# Minibinder mutations against bacterial dTDP-fucosamine acetyltransferase

The target was bacterial dTDP-fucosamine acetyltransferase.

Target sequence: MTTYNIRFATEEDIPQIIELCAAHAEFEQASYDATGKAEELKKHLFIAKNDVKCLVVEMNKELVGYATFIKQFSTWDANFYVYLDCLFMNEKARNLGIGLQLMEEIKAYAKNEECSVIQWQTPNFNVNAIRFYKRLGATSKSKERFSWNV

Starting binder: MSPKLRRLLENYARLQRQYAYALRRHARIRRRIARGDKTGGSSTDPDDDPDDDFYYDEDASLDDLYKQVGEIIVGQKEQLAELAAEIIAEAARQ

Backbone model:
């Protein structure tokens, strides 16, 4: 039987979340080093005083997707918005409408937190995801993303 | 309200939204089949609900998707019933 449940993650999910992060990085043509990540994810998702939230997609007791997001402050809006850090589903979750449902759950969270905007980024080669986001009614801008090691 | 009961109610509401969505998707696929669409990529009507997945296979059979979403609906209905019973039992303990 094919069914799914979108729910908030628990500490027990961490090993499978790490597997999803590795698959997500591979999809985006990046590397992922899992060393030490289980302890850091436990700390930051479940123990630390921050607002990072994690939804997981459970299908037949296996995690097939995840999303992480956080409230962020916008100086120009003088208000908070939701920043979507990660959103990934593996091929087992295809064609089931789960991507839209994840976005709707994040939107429900944003509304409950009195945020009117959700913002995120995706690599420019990810044309299928960009098409999907535009269908949702999201708008995009091109910007240079800088990283500066400290 | 106890933390356990609140969590159960939140889980129920979330699953109910997912169930409502699956029902709408099932009905949408049924309407497309009735119009003669065969695959996910067949629609030319901009007012159709968007194809709603990152990894949408435009060649996927709508008949197969209809069956798959129907199975999801059955499973979600069972999960909602289980949560409702748990909520009732927990509320009785309050």
């Amino acid at each position: 039987m094919t069914t799914y449940n979108i729910r908030f993650a628990t500490e027990e999910d961490i090993p499978q979340i790490i597997e999803l992060c590795a698959a997500h990085a591979e999809f985006e043509q990046a590397s992922y080093d899992a060393t030490g990540k289980a302890e850091e994810l436990k700390k930051h998702l479940f123990i630390a005083k921050n607002d990072v939230k994690c939804l997981v997609v459970e299908m037949n007791k296996e995690l097939v997707g995840y999303a992480t997001f956080i409230k962020q402050f916008s100086t120009w809006d003088a208000n908070f918005y939701v920043y979507l850090d990660c959103l990934f589903m593996n091929e087992k979750a295809r064609n089931l409408g789960i991507g839209l449902q994840l976005m709707e759950e994040i939107k429900a969270y944003a509304k409950n937190e009195e945020c009117s905007v959700i913002q995120w980024q995706t690599p420019n080669f990810n044309v299928n995801a960009i098409r999907f986001y535009k269908r949702l009614g999201a708008t995009s801008k091109s910007k240079e993303r800088f990283s500066w090691n400290v | 309200m106890s933390p356990k009961l609140r969590r159960l109610l939140e889980n129920y509401a979330r699953l109910q939204r997912q169930y409502a969505y699956a029902l709408r998707r099932h009905a949408r696929i049924r309407r497309r089949i009735a119009r003669g669409d065969k695959t996910g990529g067949s629609s030319t009507d901009p007012d159709d609900d968007p194809d709603d997945d990152f990894y949408y296979d435009e060649d996927a059979s709508l008949d197969d998707l209809y069956k798959q979403v129907g199975e999801i609906i059955v499973g979600q209905k069972e999960q909602l019933a289980e949560l409702a019973a748990e909520i009732i039992a927990e509320a009785a303990r309050q």

All structures and binding effects here were computed rather than measured, so experiments could tell a different story.

## Phenylalanine 54 to isoleucine, isoleucine 72 to lysine

The binder's loop residue Phe54 nestled among target Leu87, Met89, Gly99, Phe132 and Tyr133. Its Ile72, in helix 2, lay against target Thr2, Thr3, Tyr4 and Leu96. Changing them to isoleucine and lysine was predicted to impair binding, so the starting design stayed. No reliable complex emerged, but losing an aromatic ring and putting a charge beside nonpolar groups were both plausible costs.

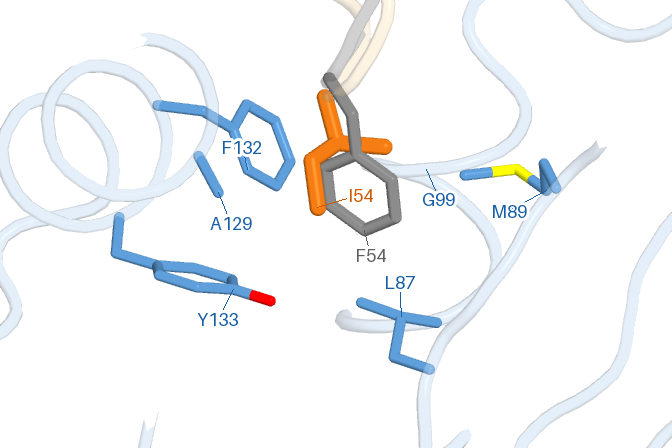
Phenylalanine 54 (gray) to isoleucine (orange), with target residues including Leu87, Met89, Phe132 and Tyr133 in blue. Only one of the repeated predictions is pictured each time, with dashes for its possible hydrogen bonds; the discussion ignores those that don't recur across predictions.

## Arginine 14 to glutamate

In helix 1, binder Arg14 hydrogen-bonded to the backbone of target Ile6 and leaned on Glu105. The glutamate design was inferior to the start by the score and was dropped. Its placement was uncertain, though repulsion from target Glu105 would be a reasonable explanation.

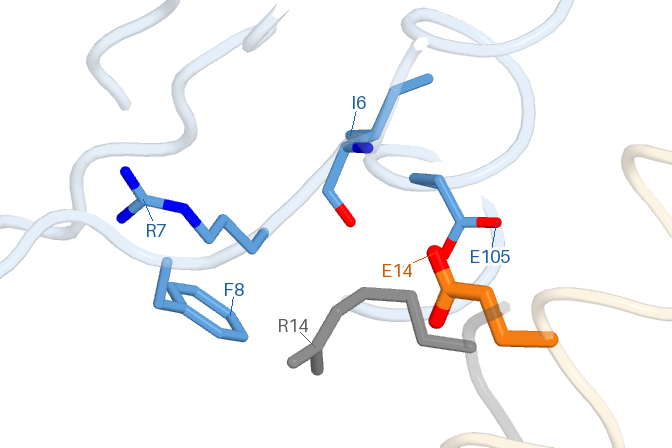
Arginine 14 to glutamate, near target Ile6, Arg7, Phe8 and Glu105.

## Aspartate 57 to serine, isoleucine 72 to methionine

Asp57, in the binder's loop, used its backbone to hydrogen-bond with target Asn95, while Ile72 covered the target's N-terminal segment and Leu96. Serine and methionine in their places were expected to hurt, and neither was kept. With no trustworthy model of the complex, the cause remained open.

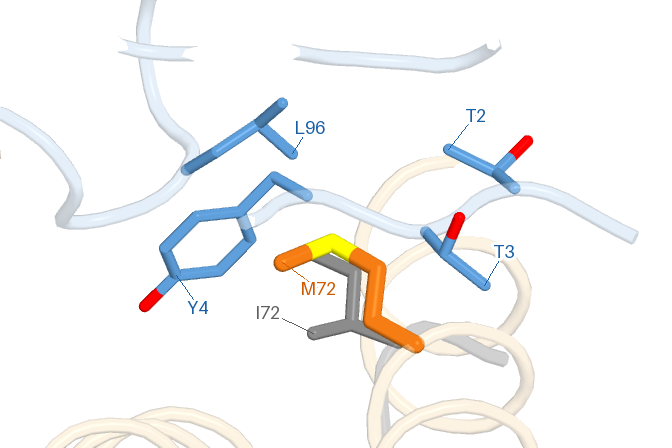
Isoleucine 72 to methionine, beside target Thr2, Thr3, Tyr4 and Leu96.

## Tyrosine 56 to glutamine

The binder's loop residue Tyr56 only grazed target Asn95. Glutamine was predicted to improve binding, making this the best design so far. The new residue brushed target Arg94 and Asn95, too lightly to explain the gain. Perhaps a flexible polar side chain suited this peripheral spot better than a ring with little target surface to cover.

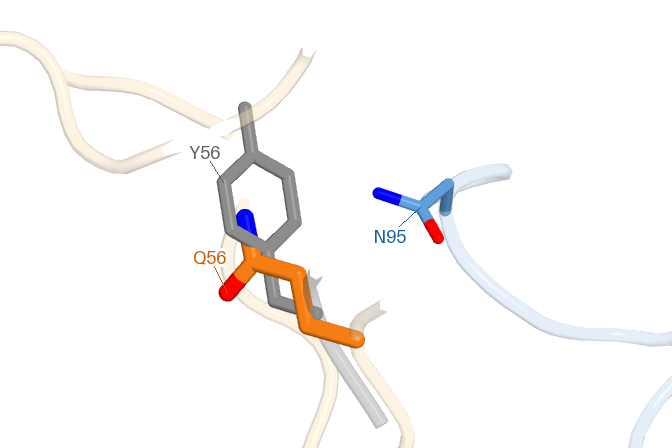
Tyrosine 56 to glutamine, next to target Asn95.

## Arginine 25 to glutamate, aspartate 57 to asparagine

From helix 1, binder Arg25 hydrogen-bonded to the backbone of target Asn95 and rested on Leu96. Binder Asp57 also engaged that asparagine. The glutamate and asparagine design was far inferior by the score and was discarded. It could not be placed reliably. Glutamate's side chain cannot donate a hydrogen bond as arginine's does, which may have mattered, although the mutation at 57 could share the blame.

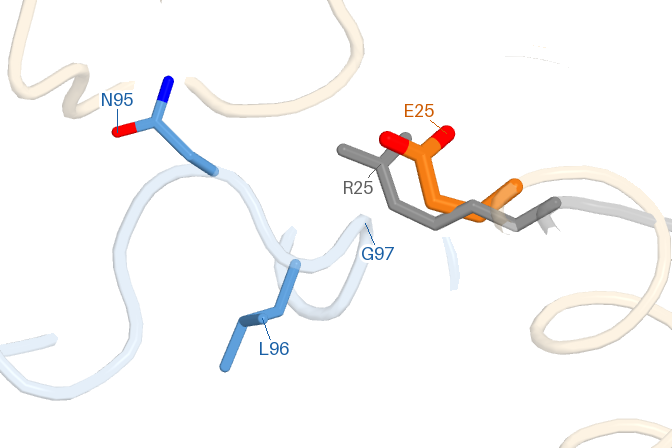
Arginine 25 to glutamate, by target Asn95, Leu96 and Gly97.

## Glutamate 71 to aspartate

Glu71, in the binder's second helix, made only glancing contact with target Met1 and Thr2. Shortening it to aspartate left predicted binding about the same, so glutamate remained. Aspartate skimmed the same residues plus target Thr3, suggesting that neither acid contributed much in this design.

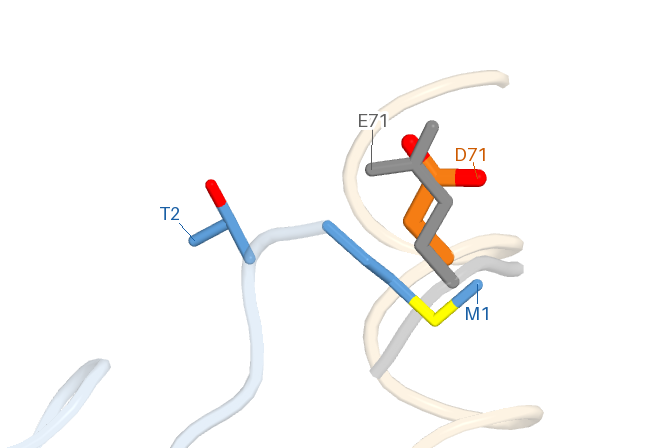
Glutamate 71 to aspartate, near target Met1 and Thr2.

## Arginine 14 to alanine

Binder Arg14, which bonded to the backbone of target Ile6 and touched Phe8 and Glu105, was cut back to alanine. This was expected to help, and the mutation joined Gln56 in the best design so far.

Alanine hardly reached the target, but its neighbors gained contacts. Binder Arg7 met target Phe8, and binder Asn11 touched target Arg7 and hydrogen-bonded to the Phe8 backbone. Binder Tyr55 lost target Phe27. A small, neutral residue may have let helix 1 settle against the target strand, without the repulsion suspected for glutamate.

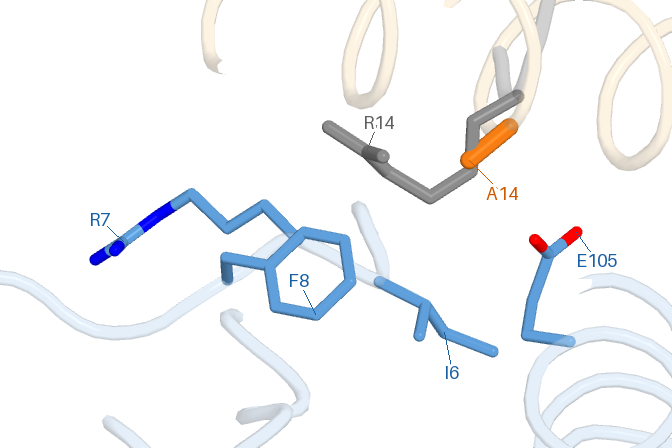
Arginine 14 to alanine, with target Ile6, Arg7, Phe8 and Glu105.

## Asparagine 11 to isoleucine, tyrosine 21 to threonine

Both positions lay in the binder's first helix, where Asn11 engaged target Arg7 and Phe8, and Tyr21 covered target Gly97 and Gln101. Isoleucine and threonine were predicted to impair binding severely and were rejected. Ile11 found no lasting partner, while Thr21 hydrogen-bonded to target Gln101 but no longer reached Gly97. Losing the backbone bond at 11, the broad ring at 21, or both probably outweighed that new bond.

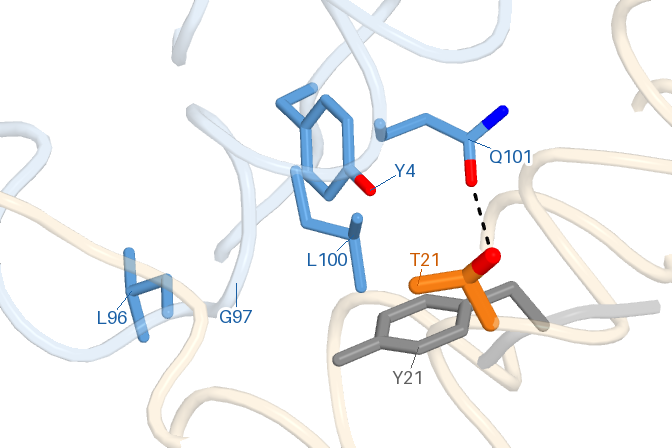
Tyrosine 21 to threonine, among target residues including Gly97, Leu100 and Gln101.

## Arginine 17 to methionine, aspartate 53 to asparagine

Binder Arg17, in helix 1, formed a salt bridge with target Glu105. The loop's Asp53 touched target Gly97 and hydrogen-bonded to the Ile98 and Gly99 backbone. Swapping in neutral methionine and asparagine was expected to hurt badly, so both charges stayed. No dependable structure resulted. Methionine cannot form a salt bridge, and asparagine may be a poorer partner for backbone NH groups at the start of a target helix.

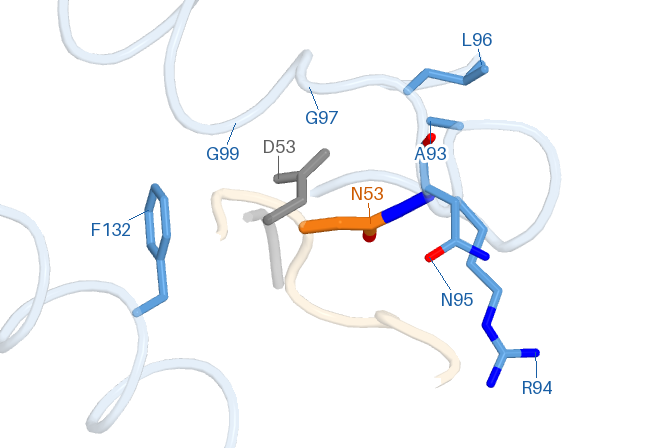
Aspartate 53 to asparagine, near target residues including Asn95, Leu96, Gly97 and Gly99.

## Arginine 17 to lysine, glutamine 18 to tryptophan

These neighbors in the binder's first helix held target Glu105 and the Ile6 backbone, respectively. By the score, the lysine and tryptophan design was inferior, and it was set aside. The binder shifted: Lys17 paired with target Glu104, Trp18 lay on target Leu100, Gln101 and Glu104, and binder Arg7 and Asn11 let go of target Phe8. The bulky ring may have forced the move, though it was not tested alone.

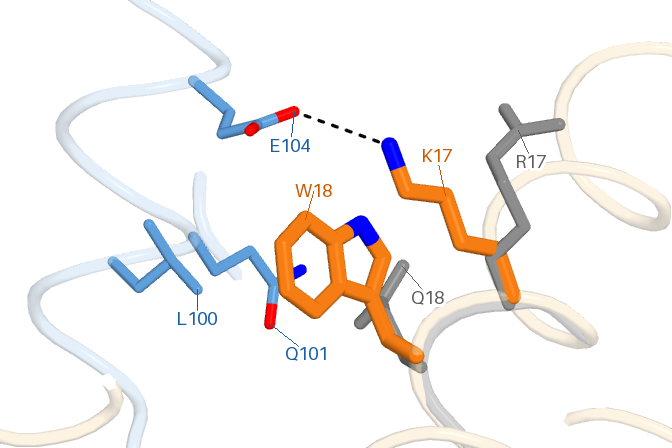
Glutamine 18 to tryptophan and arginine 17 to lysine, with the old binder overlaid on the new pose beside target Leu100, Gln101 and Glu104.

## Tyrosine 21 to leucine, aspartate 52 to isoleucine

Binder Tyr21 sat over target Gly97 and Gln101, and Asp52 in the binder's loop formed a salt bridge with target Arg135. Leucine and isoleucine made the design far inferior by the score, and neither went forward. Leu21 touched target Leu100, Gln101 and Glu104, while Ile52 met Arg135 without a complementary charge. Binder Arg7 and Asn11 again lost target Phe8, so the new packing apparently failed to repay what was lost.

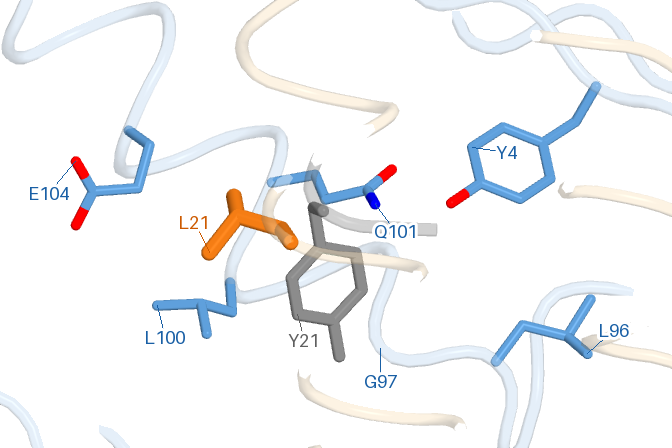
Tyrosine 21 to leucine, with target residues including Gly97, Leu100, Gln101 and Glu104.

## Arginine 25 to histidine, tyrosine 55 to leucine

Binder Arg25 bonded to the backbone of target Asn95 and Leu96, and the loop's Tyr55 rested against target Arg94. Histidine and leucine were predicted to impair binding greatly and were not retained. Local contacts explained little, since His25 bonded to the target backbone at Asn95 and Gly97 and Leu55 still met Arg94. The cost may have arisen farther away, where binder Arg7 and Asn11 lost their hold on the target strand.

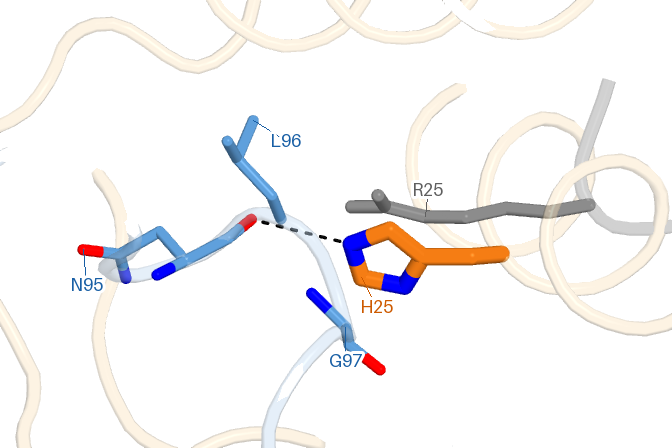
Arginine 25 to histidine, beside target Asn95, Leu96 and Gly97.

## Glutamine 76 to histidine

In helix 2, binder Gln76 hydrogen-bonded to the backbone of target Tyr4. Histidine was expected to make little difference and was not adopted. It preserved the bond and added packing against Tyr4, but binder Ile72 lost target Thr3, so gains and losses may have canceled.

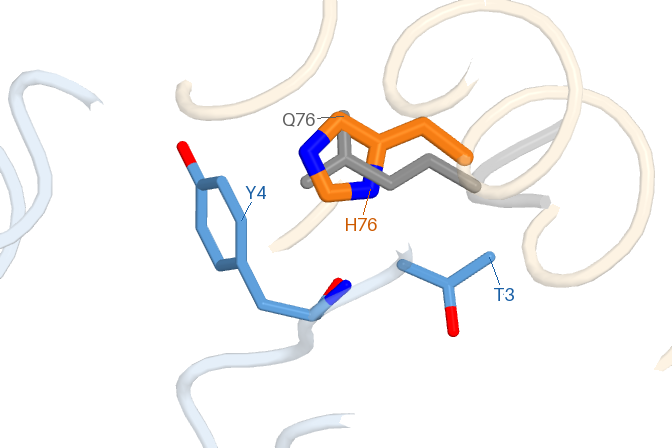
Glutamine 76 to histidine, next to target Thr3 and Tyr4.

## Glutamate 10 to glutamine, arginine 25 to lysine

Along helix 1, binder Glu10 touched target Phe8, and Arg25 bonded to the target backbone at Asn95 and Leu96. With glutamine and lysine, the design was superior by the score and became the best design so far.

Gln10 stayed on target Phe8, and Lys25 kept the Asn95 bond and Leu96 packing. Binder Arg7, Gln18 and Asp52 picked up target Thr10, Tyr4 and Phe132, respectively. Lysine seemingly filled arginine's role as a long, positive hydrogen-bond donor, but neither mutation could be credited separately.

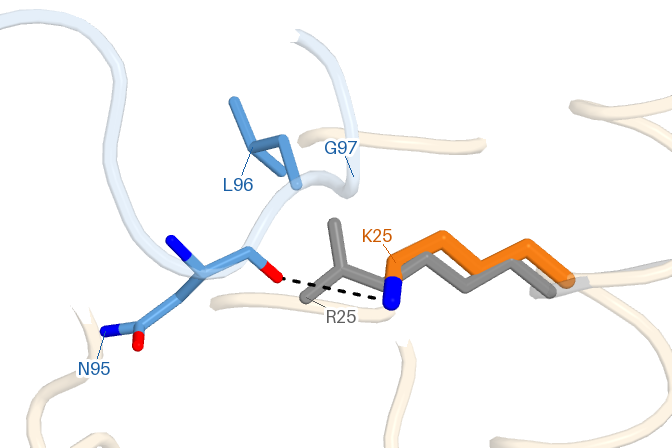
Arginine 25 to lysine, by target Asn95, Leu96 and Gly97.

## Glutamine 79 to tyrosine

Binder Gln79, in helix 2, scarcely reached target Tyr4 and Asn5. The tyrosine design was about level by the score, so glutamine stayed. The ring lay against target Thr3 and Asn5, while the salt bridge to target Arg135 passed from binder Asp52 to Asp51. Extra contact at this edge appeared to be worth little.

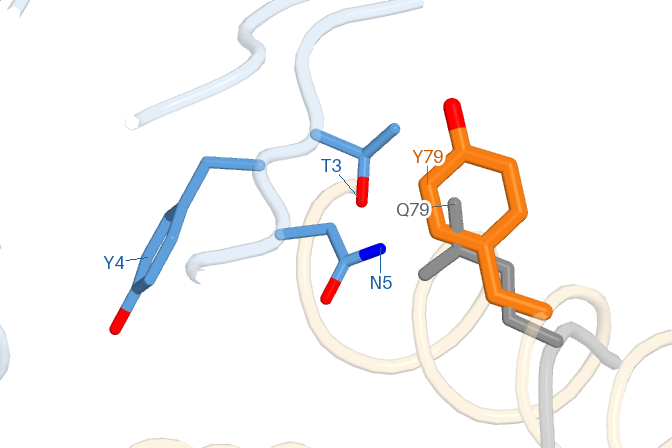
Glutamine 79 to tyrosine, near target Thr3, Tyr4 and Asn5.

## Lysine 25 to valine, glutamate 71 to leucine

Binder Lys25 engaged target Asn95 and Leu96, and Glu71 by now touched target Met1 and hydrogen-bonded to Thr2. Valine and leucine were expected to hurt substantially and were dropped. Val25 only grazed target Leu96 and Gly97, Leu71 merely rested on Thr2, and binder Arg7 and Gln10 lost target Phe8. Neither new side chain can form hydrogen bonds, which probably contributed.

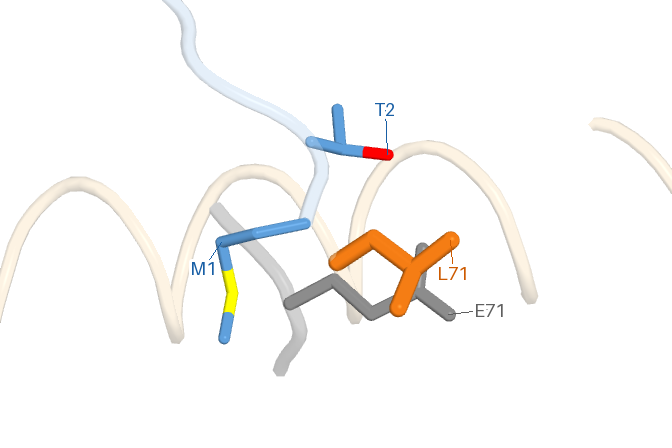
Glutamate 71 to leucine, beside target Met1 and Thr2.

## Glycine 40 to leucine, isoleucine 72 to valine

Gly40, in the binder's loop, had no consistent target partner. Binder Ile72 touched target Thr2, Tyr4 and Leu96 and shared a backbone hydrogen bond with Thr2. Leucine and valine were predicted to improve binding, and both were carried forward.

Leu40 reached target Asn95, with which binder Asp57 also gained packing and a hydrogen bond. Val72 gave up Leu96 but kept its other contacts. Better enclosure of Asn95 was a plausible reason, although the mutations were not tested apart.

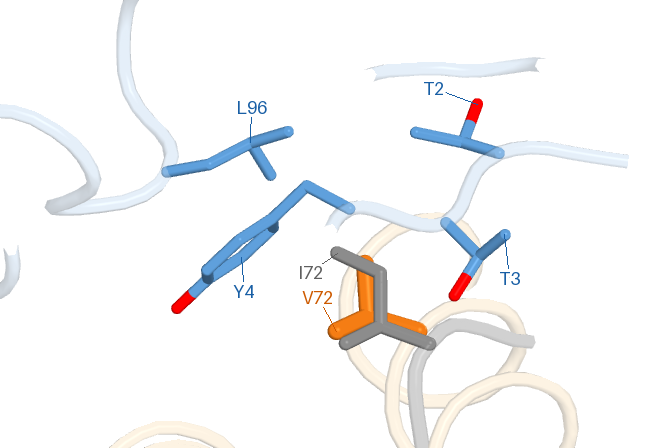
Isoleucine 72 to valine, with target Thr2, Thr3, Tyr4 and Leu96.

## Proline 50 to aspartate

The binder's loop residue Pro50 lightly brushed target Arg135. Predicted binding was essentially unchanged with aspartate, and proline was retained. Asp50 made no stable target contact, suggesting that a nearby opposite charge was not enough to create a salt bridge.

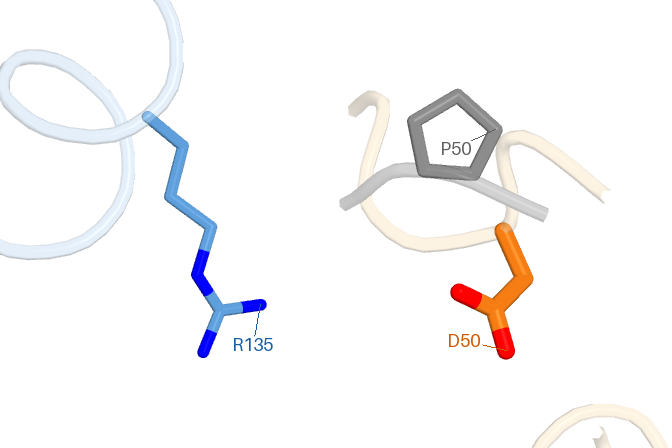
Proline 50 to aspartate, near target Arg135.

## The overall best design and what the predictions favored

The best design combined tyrosine 56 to glutamine, arginine 14 to alanine, glutamate 10 to glutamine, arginine 25 to lysine, glycine 40 to leucine and isoleucine 72 to valine. It was far superior to the start by the score.

Final binder: MSPKLRRLLQNYAALQRQYAYALRKHARIRRRIARGDKTLGSSTDPDDDPDDDFYQDEDASLDDLYKQVGEVIVGQKEQLAELAAEIIAEAARQ

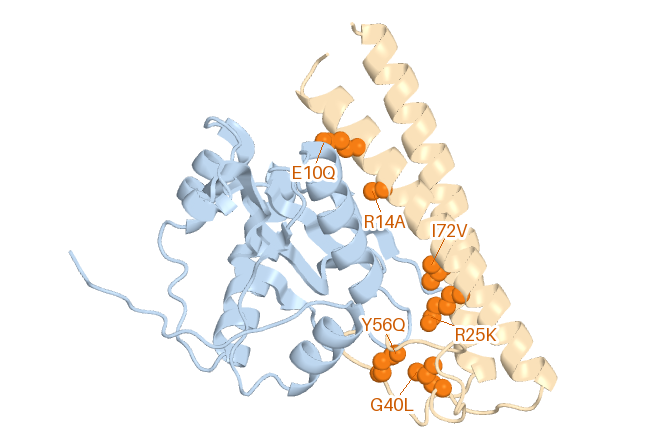
The final complex, with the target pale blue, the binder pale orange and side chains that differ from the start as orange spheres.

On the binder's first helix, the predictions favored a small, neutral residue at 14, with Asn11 and Gln18 bonding to the target strand's backbone. They also favored Arg17 opposite target Glu105, an aromatic ring at 21 over target Gly97, and lysine or arginine at 25 beside target Leu96.

In the binder's loop, the preferred design placed Phe54 in the target's hydrophobic patch, Asp53 against the backbone at the start of a target helix, and Tyr55 along target Met89 and Arg94. Binder Leu40 and Asp57 flanked target Asn95. On helix 2, polar Glu71 and Gln76 and a branched, nonpolar residue at 72 held the target's N-terminal segment.

The predictions argued most directly against an acid at 14. Less certainly, because the evidence came from paired mutations, they disfavored removing the rings at 21, 54 and 55, neutralizing 17, 52, 53 or 57, losing the positive charge at 25, making 11 or 71 nonpolar, and putting bulkier or longer side chains at 18 or 72.